# Fitting a minibinder to a head-to-tail stopper

A tryptophan on an exposed strand offers a binder both a broad aromatic face and a hydrogen-bond donor. One lies in this site on the head-to-tail stopper from Actinomycetaceae, among a second tryptophan, several arginines and loops rich in hydrophobic residues. Every structure and binding outcome here is a prediction, with no measured affinity behind it.

Target sequence: MLKRITTTLMIYRAPQGVDDDGYPLLERPWTQWETVAWPVWTVSPRWEEREHAGGRQTVASGLRISAPIDGPRPEPDDVVMVPGLESGGPYRVSGEVLVWDRNPFLAVTRLRGIVVNLERSRR

Starting binder, 69 residues: HSPEEQSRKLAEQLIIAGEFAFYGGLASGISAEEIKRSLRALLEAAKQLTPEDRRVVEAMLRSYIEQLN

A model of the two together, with the target as the first chain:
């Protein structure tokens, strides 16, 4: 009785360096970048409170991803797409990847993973 | 820090811990009984939450336990 425990996201890996004319390669359309399949455990909406003249408001700010610690992960300039969702992208990494080596609430083991926050890309 | 803010922060931590226990435990080959023991400890910690946060977190943790049965 085996069930798939991961969902696969797509990382569009930002290229390094410049072209023959000296322009940064990452300025090329991200849709042309190399791709990396990224198995993840969960894809969740990420909400945050924002202040404005009418008080506090909770707004959708992106996604929170939980994923295996030993797998690939997006880098700061990469684009991430979530296949099969209407709001499936593009996203970029928001902040640092949070590495959880140990969870103080787990009595048994050093269960490990990463949390990646993604924000919608305006480009 | 309000009790509601403290509860939401704890709830987020418990959600992440539950995800790691369930998915990380299965990926690591930890027995279903060991994973369930971890999830039940998280249910105990969830008693510190406000009723609204507790309802959400417990539903998730119980769903993980049910999938292991």
């Amino acid at each position: 009785m085996l069930k798939r425990i991961t969902t696969t996201l797509m990382i569009y890996r930002a290229p390094q360096g410049v072209d023959d004319d000296g322009y940064p390669l990452l300025e090329r359309p991200w849709t042309q970048w190399e791709t990396v399949a990224w198995p993840v455990w969960t894809v969740s909406p990420r909400w945050e409170e924002r202040e404005h003249a009418g008080g506090r408001q909770t707004v959708a700010s992106g996604l929170r991803i939980s994923a295996p610690i030993d797998g690939p992960r997006p880098e700061p300039d990469d684009v991430v797409m979530v296949p099969g969702l209407e709001s499936g992208g593009p996203y970029r990494v928001s902040g640092e990847v949070l590495v959880w080596d140990r969870n103080p609430f787990l009595a048994v083991t050093r269960l490990r993973g990463i949390v990646v926050n993604l924000e919608r890309s305006r480009r | 820090h309000s009790p509601e803010e403290q509860s939401r922060k704890l709830a987020e931590q418990l959600i992440i811990a539950g995800e790691f226990a369930f998915y990380g435990g299965l990926a690591s080959g930890i027995s279903a009984e060991e994973i369930k023991r971890s999830l039940r400890a998280l249910l105990e910690a969830a008693k510190q939450l406000t009723p609204e946060d507790r309802r959400v977190v417990e539903a998730m943790l119980r769903s993980y336990i049910e999938q292991l049965n």

At the start, the binder's first helix makes most of the contacts. Its F20 rests against target W41, W100 and G113, its Y23 meets target I5, W41 and T42, and its E19 forms a salt bridge with target R64. The second helix touches the target loop bearing F105, L106 and V108.

Each variant is made from, and compared with, the best design so far, called the parent. Edits always refer to binder residues.

## 1. A27->D/S38->D

With A27->D/S38->D, the binder is predicted to bind better. In the first helix, A27 has no stable partner, whereas D27 forms a salt bridge and a backbone hydrogen bond with target R4, plus a hydrogen bond to target W41. In the second, S38 only grazes target L106 and V108, while D38 pairs with target R110. Binder I30 also reaches R110, and binder E34 leaves V108.

Matching carboxylates to arginines plausibly explains the gain, although neither edit can be credited alone. Both are carried forward.

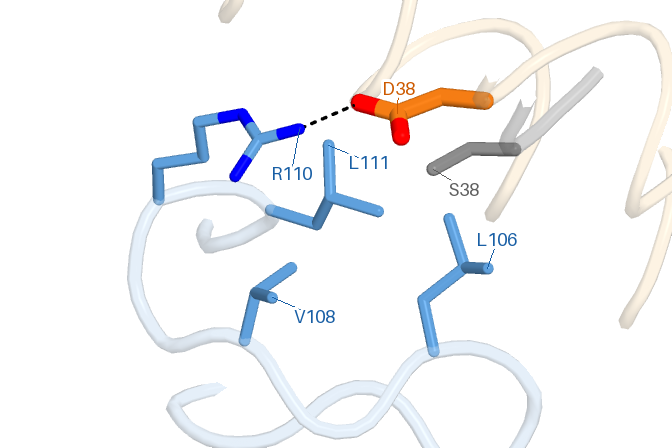
S38->D beside target L106, V108, R110 and L111, with the old side chain gray, the new one orange and target residues blue. Dashes in these pictures mark polar contacts in a single prediction; the discussion ignores those that don't recur across predictions.

## 2. Y23->V/E34->L

The pair Y23->V/E34->L underperforms in silico. Y23 lies across target W41 and T42, but the shorter valine keeps only W41. L34 settles against target R110, which E34 hardly reaches, and binder E19 adds a hydrogen bond to T42. Losing the aromatic ring may outweigh these gains, but the two edits are not separated. The parent stays.

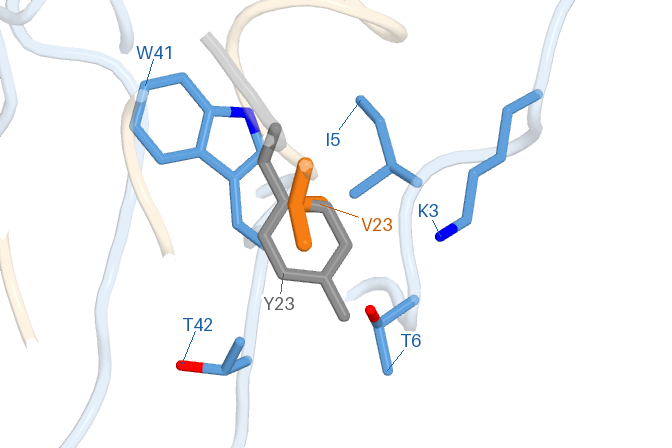
Y23->V with target K3, I5, T6, W41 and T42.

## 3. A17->Q

A17->Q is predicted to be beneficial. The first-helix alanine only brushes target W100, N103 and F105. Glutamine extends to W100, L106 and L111 and hydrogen-bonds to the backbone of target A107. Binder F20 gains target V115, while binder L10 loses F105.

Glutamine probably suits this space because its methylene groups can lie against hydrophobic neighbours while its amide finds a polar partner. This variant becomes the parent.

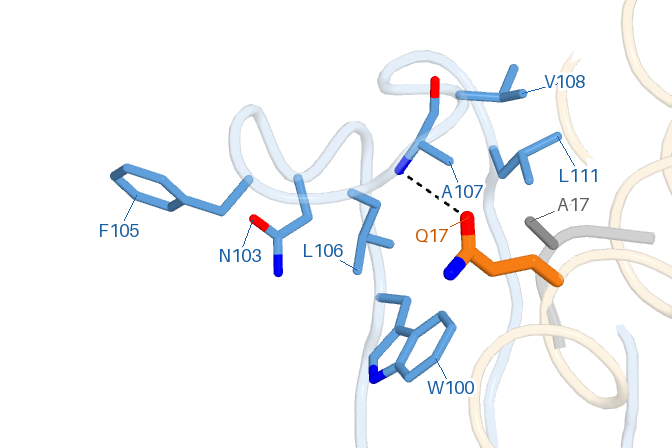
A17->Q among target W100, N103, F105, L106, A107, V108 and L111.

## 4. F22->H/Y23->A

After F22->H/Y23->A, predicted binding is far worse. Neither phenylalanine nor histidine at 22 holds a steady contact with the target. Alanine at 23 keeps target W41 but gives up T42. Binder F20 also loses target I114, and binder D38 loses V108, suggesting a disturbance beyond the edited positions. Neither edit is kept.

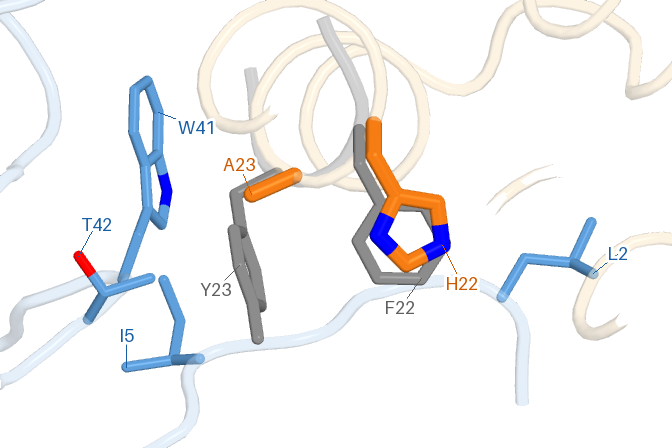
F22->H/Y23->A near target L2, I5, W41 and T42.

## 5. Y23->A

On its own, Y23->A is predicted to bind worse. Again W41 remains in contact and T42 is lost, as might be expected when a methyl replaces a large ring. The penalty is smaller than in variant 4, implying that F22->H adds to the damage there, though the contacts at 22 do not show how. The parent keeps its tyrosine.

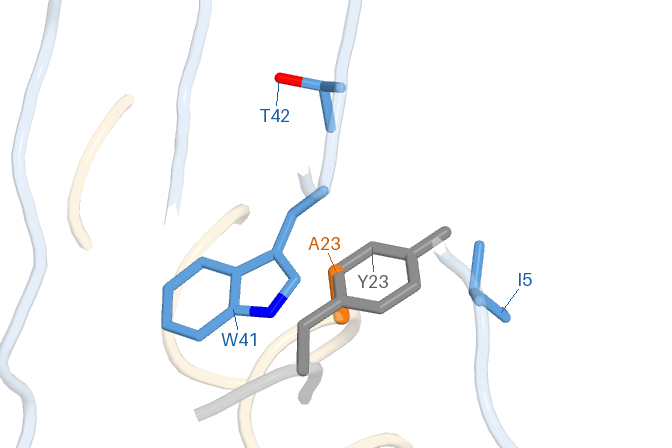
Y23->A facing target I5, W41 and T42.

## 6. Q13->M

The edit Q13->M is predicted to be deleterious. Q13, in the first helix, only skims target W100. Methionine lies against both W100 and F105, and binder L10 regains F105. These contacts do not explain the outcome, a reminder that extra hydrophobic contact need not improve a design. Q13 stays.

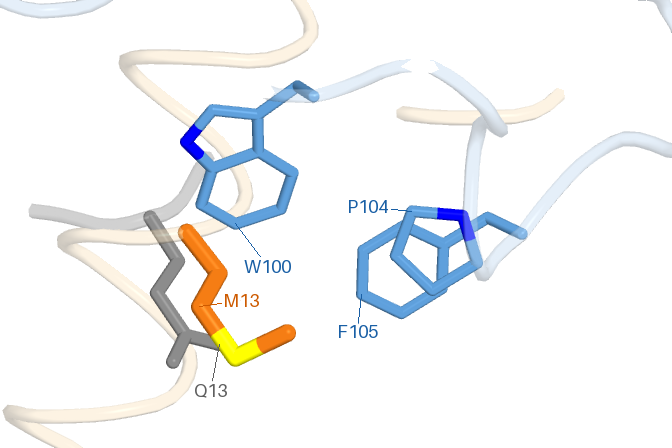
Q13->M next to target W100, P104 and F105.

## 7. E19->Q

E19->Q underperforms by a wide margin in silico. Glutamate hydrogen-bonds to target T42 and S66 and forms a salt bridge with R64. Glutamine still touches T42 and bonds to S66, but loses the salt bridge and the T42 hydrogen bond. Because the two side chains are nearly the same size, the missing charge is the likely cause. The edit is dropped.

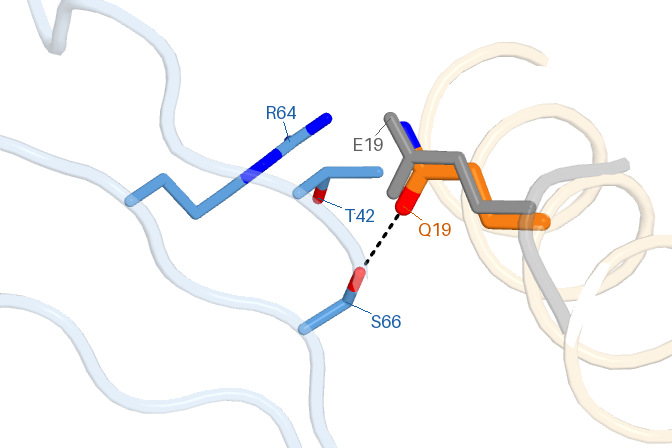
E19->Q with target T42, R64 and S66.

## 8. E19->N

The variant carrying E19->N is predicted to bind far worse. Asparagine is neutral and a carbon shorter than glutamate. It rests against target T42 but makes none of the former polar bonds to T42, R64 or S66. A new contact between binder L42 and target L106 apparently cannot compensate, and E19 remains.

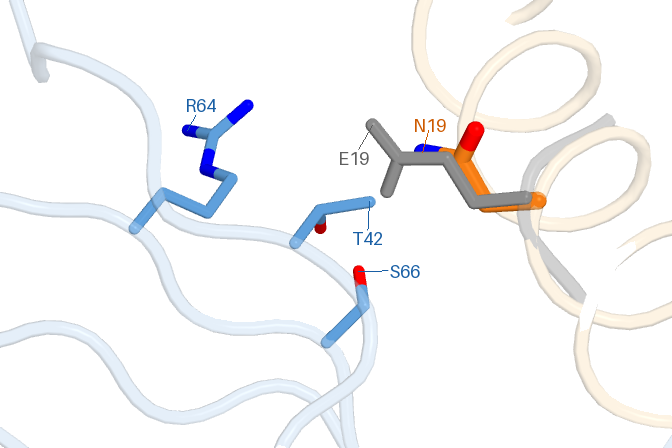
E19->N beside target T42, R64 and S66.

## 9. F20->W

Enlarging the ring with F20->W is predicted to be strongly deleterious. F20 sits among target W41, W100, L111 and the strand from R112 to V115. Tryptophan keeps these neighbours except L111 and adds a hydrogen bond to target S66. Elsewhere, binder Q17 gains target N103, and binder L42 gains L106.

The contacts alone hardly account for so large a drop; the bulkier indole may fit this pocket poorly. The parent is unchanged.

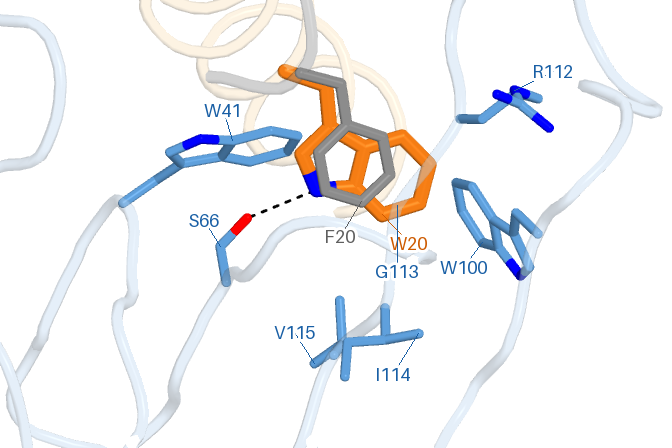
F20->W surrounded by target W41, S66, W100, R112, G113, I114 and V115.

## 10. L26->I

L26->I outperforms the parent in silico. Late in the first helix, leucine leans on target R4, whereas isoleucine meets target L2. Binder F22 and Y23 both gain contact with target I5. Moving the side chain's branch point seems to seat this end of the helix against the hydrophobic residues near the target's N-terminus. I26 is carried forward.

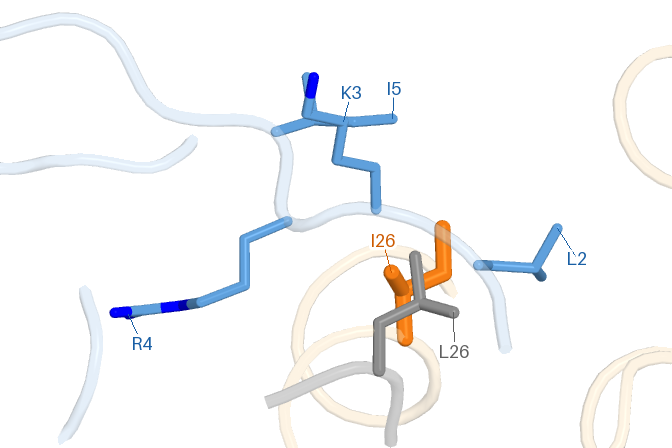
L26->I alongside target L2, K3, R4 and I5.

## 11. E19->L/F20->P

Together, E19->L/F20->P are predicted to make binding far worse. No reliable binding position emerges, so new contacts cannot be described. Leucine cannot reproduce the polar bonds to target T42, R64 and S66, while proline removes the ring between the target tryptophans and may distort the helix. Either could be responsible, and both are discarded.

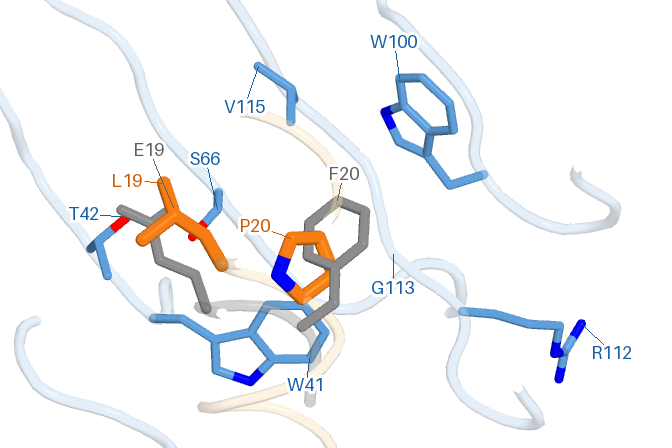
E19->L/F20->P with target W41, T42, S66, W100, R112, G113 and V115.

## 12. Y23->L/E34->P

Y23->L/E34->P falls far below the parent in silico. In the parent, Y23 spans target I5, W41 and T42, and E34 scarcely meets R110. The variant's placement on the target is too uncertain to interpret. Leucine lacks the flat aromatic face, and proline could unsettle the second helix, but their effects cannot be told apart. The parent stands.

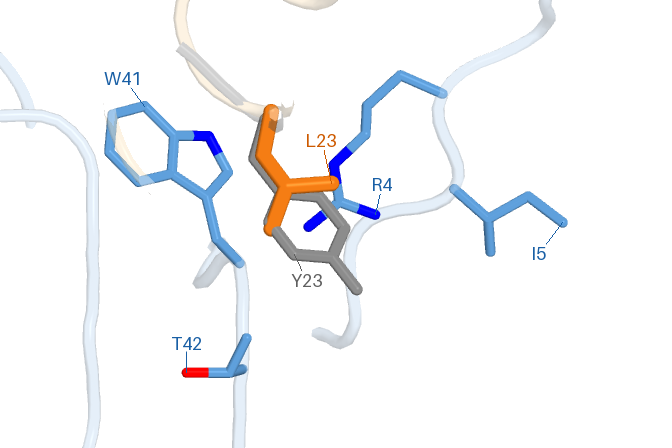
Y23->L near target R4, I5, W41 and T42.

## 13. D38->K

Reversing a charge with D38->K gives a variant predicted to bind worse. Aspartate touches target V108 and pairs with R110; lysine loses both and lies against target L111. Binder Q17 and F20 lose their own contacts with L111, while binder L10 regains F105. A positive charge probably sits poorly near R110, and the lysine may crowd out other partners of L111. D38 is retained.

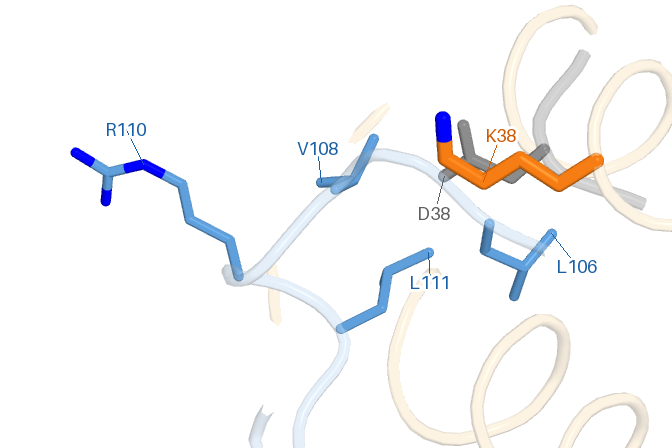
D38->K beside target L106, V108, R110 and L111.

## 14. Y23->A/D27->A

The combination Y23->A/D27->A is predicted to be severely deleterious. The model cannot place this binder with any certainty. Both original residues contact target W41, with Y23 also covering I5 and T42 and D27 pairing with R4. Y23->A alone costs less in variant 5, which suggests that D27 matters too, although that comparison involves an earlier parent. Neither alanine is adopted.

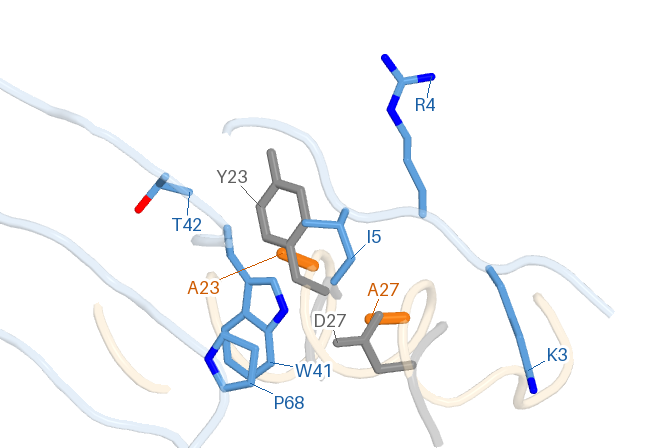
Y23->A/D27->A with target K3, R4, I5, W41, T42 and P68.

## 15. E19->N

Made on the parent that contains I26, E19->N is predicted to bind worse. Asparagine only grazes target W41, T42 and S66, without the hydrogen bonds or the R64 salt bridge. Binder Q17 also loses target L111, and binder D38 loses V108. The drop is milder than in variant 8, but again points to a need for glutamate's charge and reach. E19 stays.

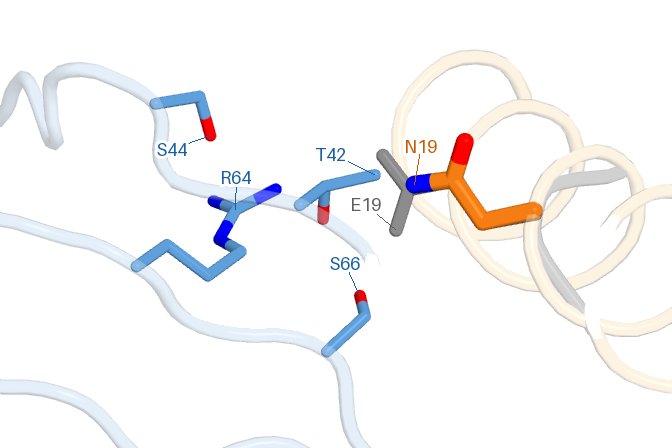
E19->N facing target T42, S44, R64 and S66.

## 16. F20->A

Trimming the ring with F20->A underperforms in silico. Alanine retains only target W41 and L111, and the binder shifts. Binder L10 reaches target F105, binder I16 reaches W41, and binder Q13 hydrogen-bonds to the backbone of target R102. Meanwhile, binder D27 loses W41 and binder D38 loses V108.

Taken with the tryptophan result, this suggests that phenylalanine is well sized for the pocket and helps position the helix. It is kept.

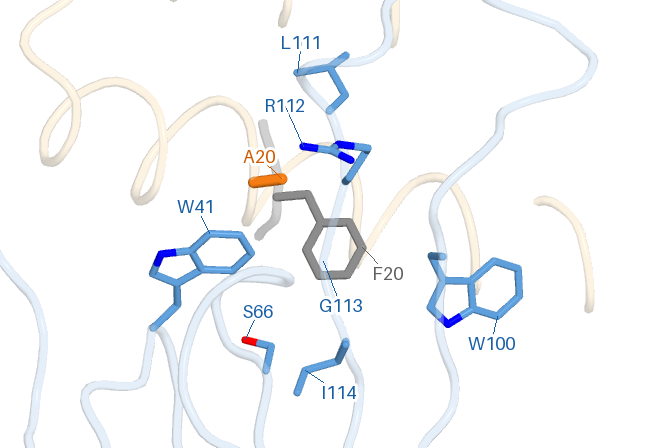
F20->A among target W41, S66, W100, L111, R112, G113 and I114.

## 17. D27->K

With D27->K, the design is predicted to bind far worse. The salt bridge to target R4 and the hydrogen bond to W41 disappear, and lysine makes only glancing contact with target P68 and D70. Binder Q17, F20 and F22 lose target L111, V115 and I5, respectively. Lysine can neither pair with arginine nor accept the indole's hydrogen bond, which probably loosens the helix more widely. The parent keeps D27.

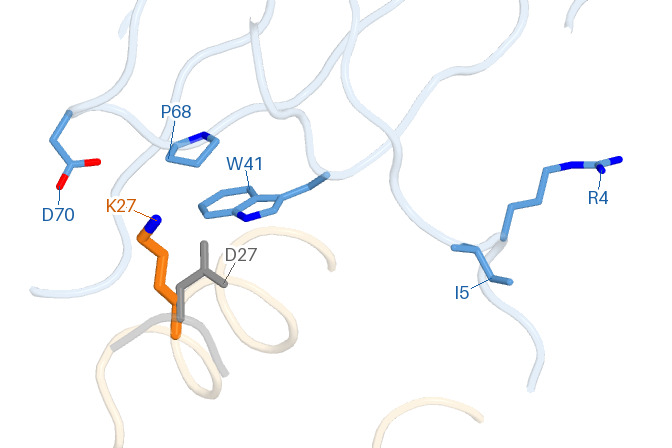
D27->K with target R4, I5, W41, P68 and D70.

## 18. Y23->E/E34->D

Y23->E/E34->D is predicted to be highly deleterious. E23 keeps target W41 and forms a salt bridge with R4, but gives up I5 and T42. D34 makes a backbone hydrogen bond with target R110, which E34 hardly contacts. Binder Q17 gains a hydrogen bond to target N103 and binder I26 meets R4, while binder F22 loses I5 and binder D38 loses V108.

The new polar bonds may be a poor trade for tyrosine's broad surface, though E34->D could share the blame. Both edits are set aside.

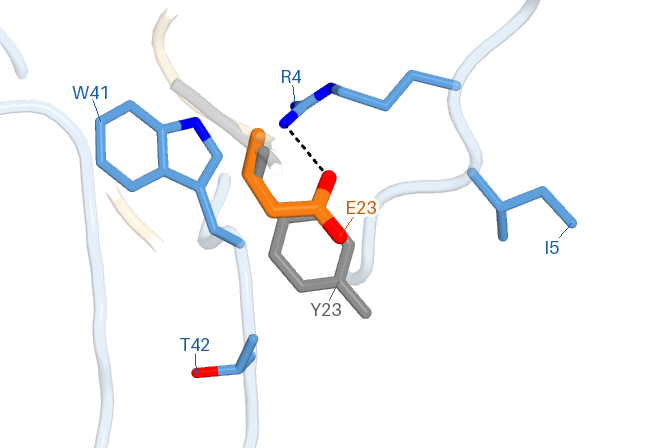
Y23->E next to target R4, I5, W41 and T42.

## The resulting design

The best design overall is variant 10, carrying A17->Q/L26->I/A27->D/S38->D. It is predicted to bind far better than the starting binder, and its interface is modelled with confidence.

Final sequence: HSPEEQSRKLAEQLIIQGEFAFYGGIDSGISAEEIKRDLRALLEAAKQLTPEDRRVVEAMLRSYIEQLN

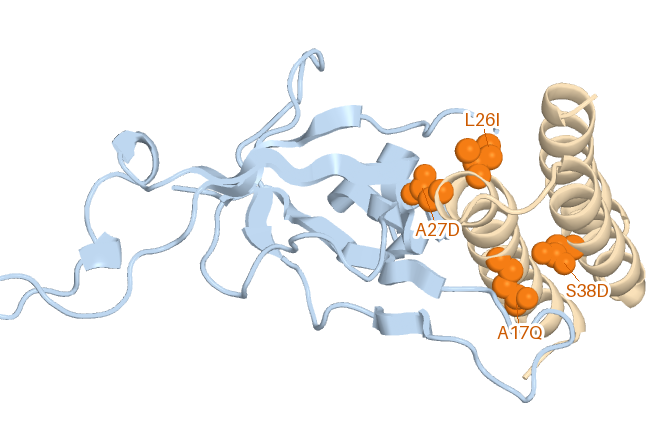
The whole final complex, with the target pale blue, the binder pale orange and side chains that differ from the start shown as orange spheres.

## What this target wants

The predictions favor a helix with phenylalanine at 20, nestled among target W41, W100 and L111 to V115, and tyrosine at 23, spanning target I5, W41 and T42. Glutamine suits position 17 beside target W100 and L111, and isoleucine suits 26 beside target L2.

Around this core, they favor acidic side chains facing the target's arginines: binder E19 at R64, D27 at R4 and D38 at R110. E19 also hydrogen-bonds to target T42 and S66, and D27 to W41.

They disfavor neutral replacements at 19, lysine at 27 or 38, alanine or tryptophan at 20, and methionine at 13. Every variant lacking Y23 fares worse in silico, as do both containing a new proline, although the prolines appear only alongside other edits. Above all, the predictions favor preserving the aromatic fit and these charge pairs over collecting extra contacts.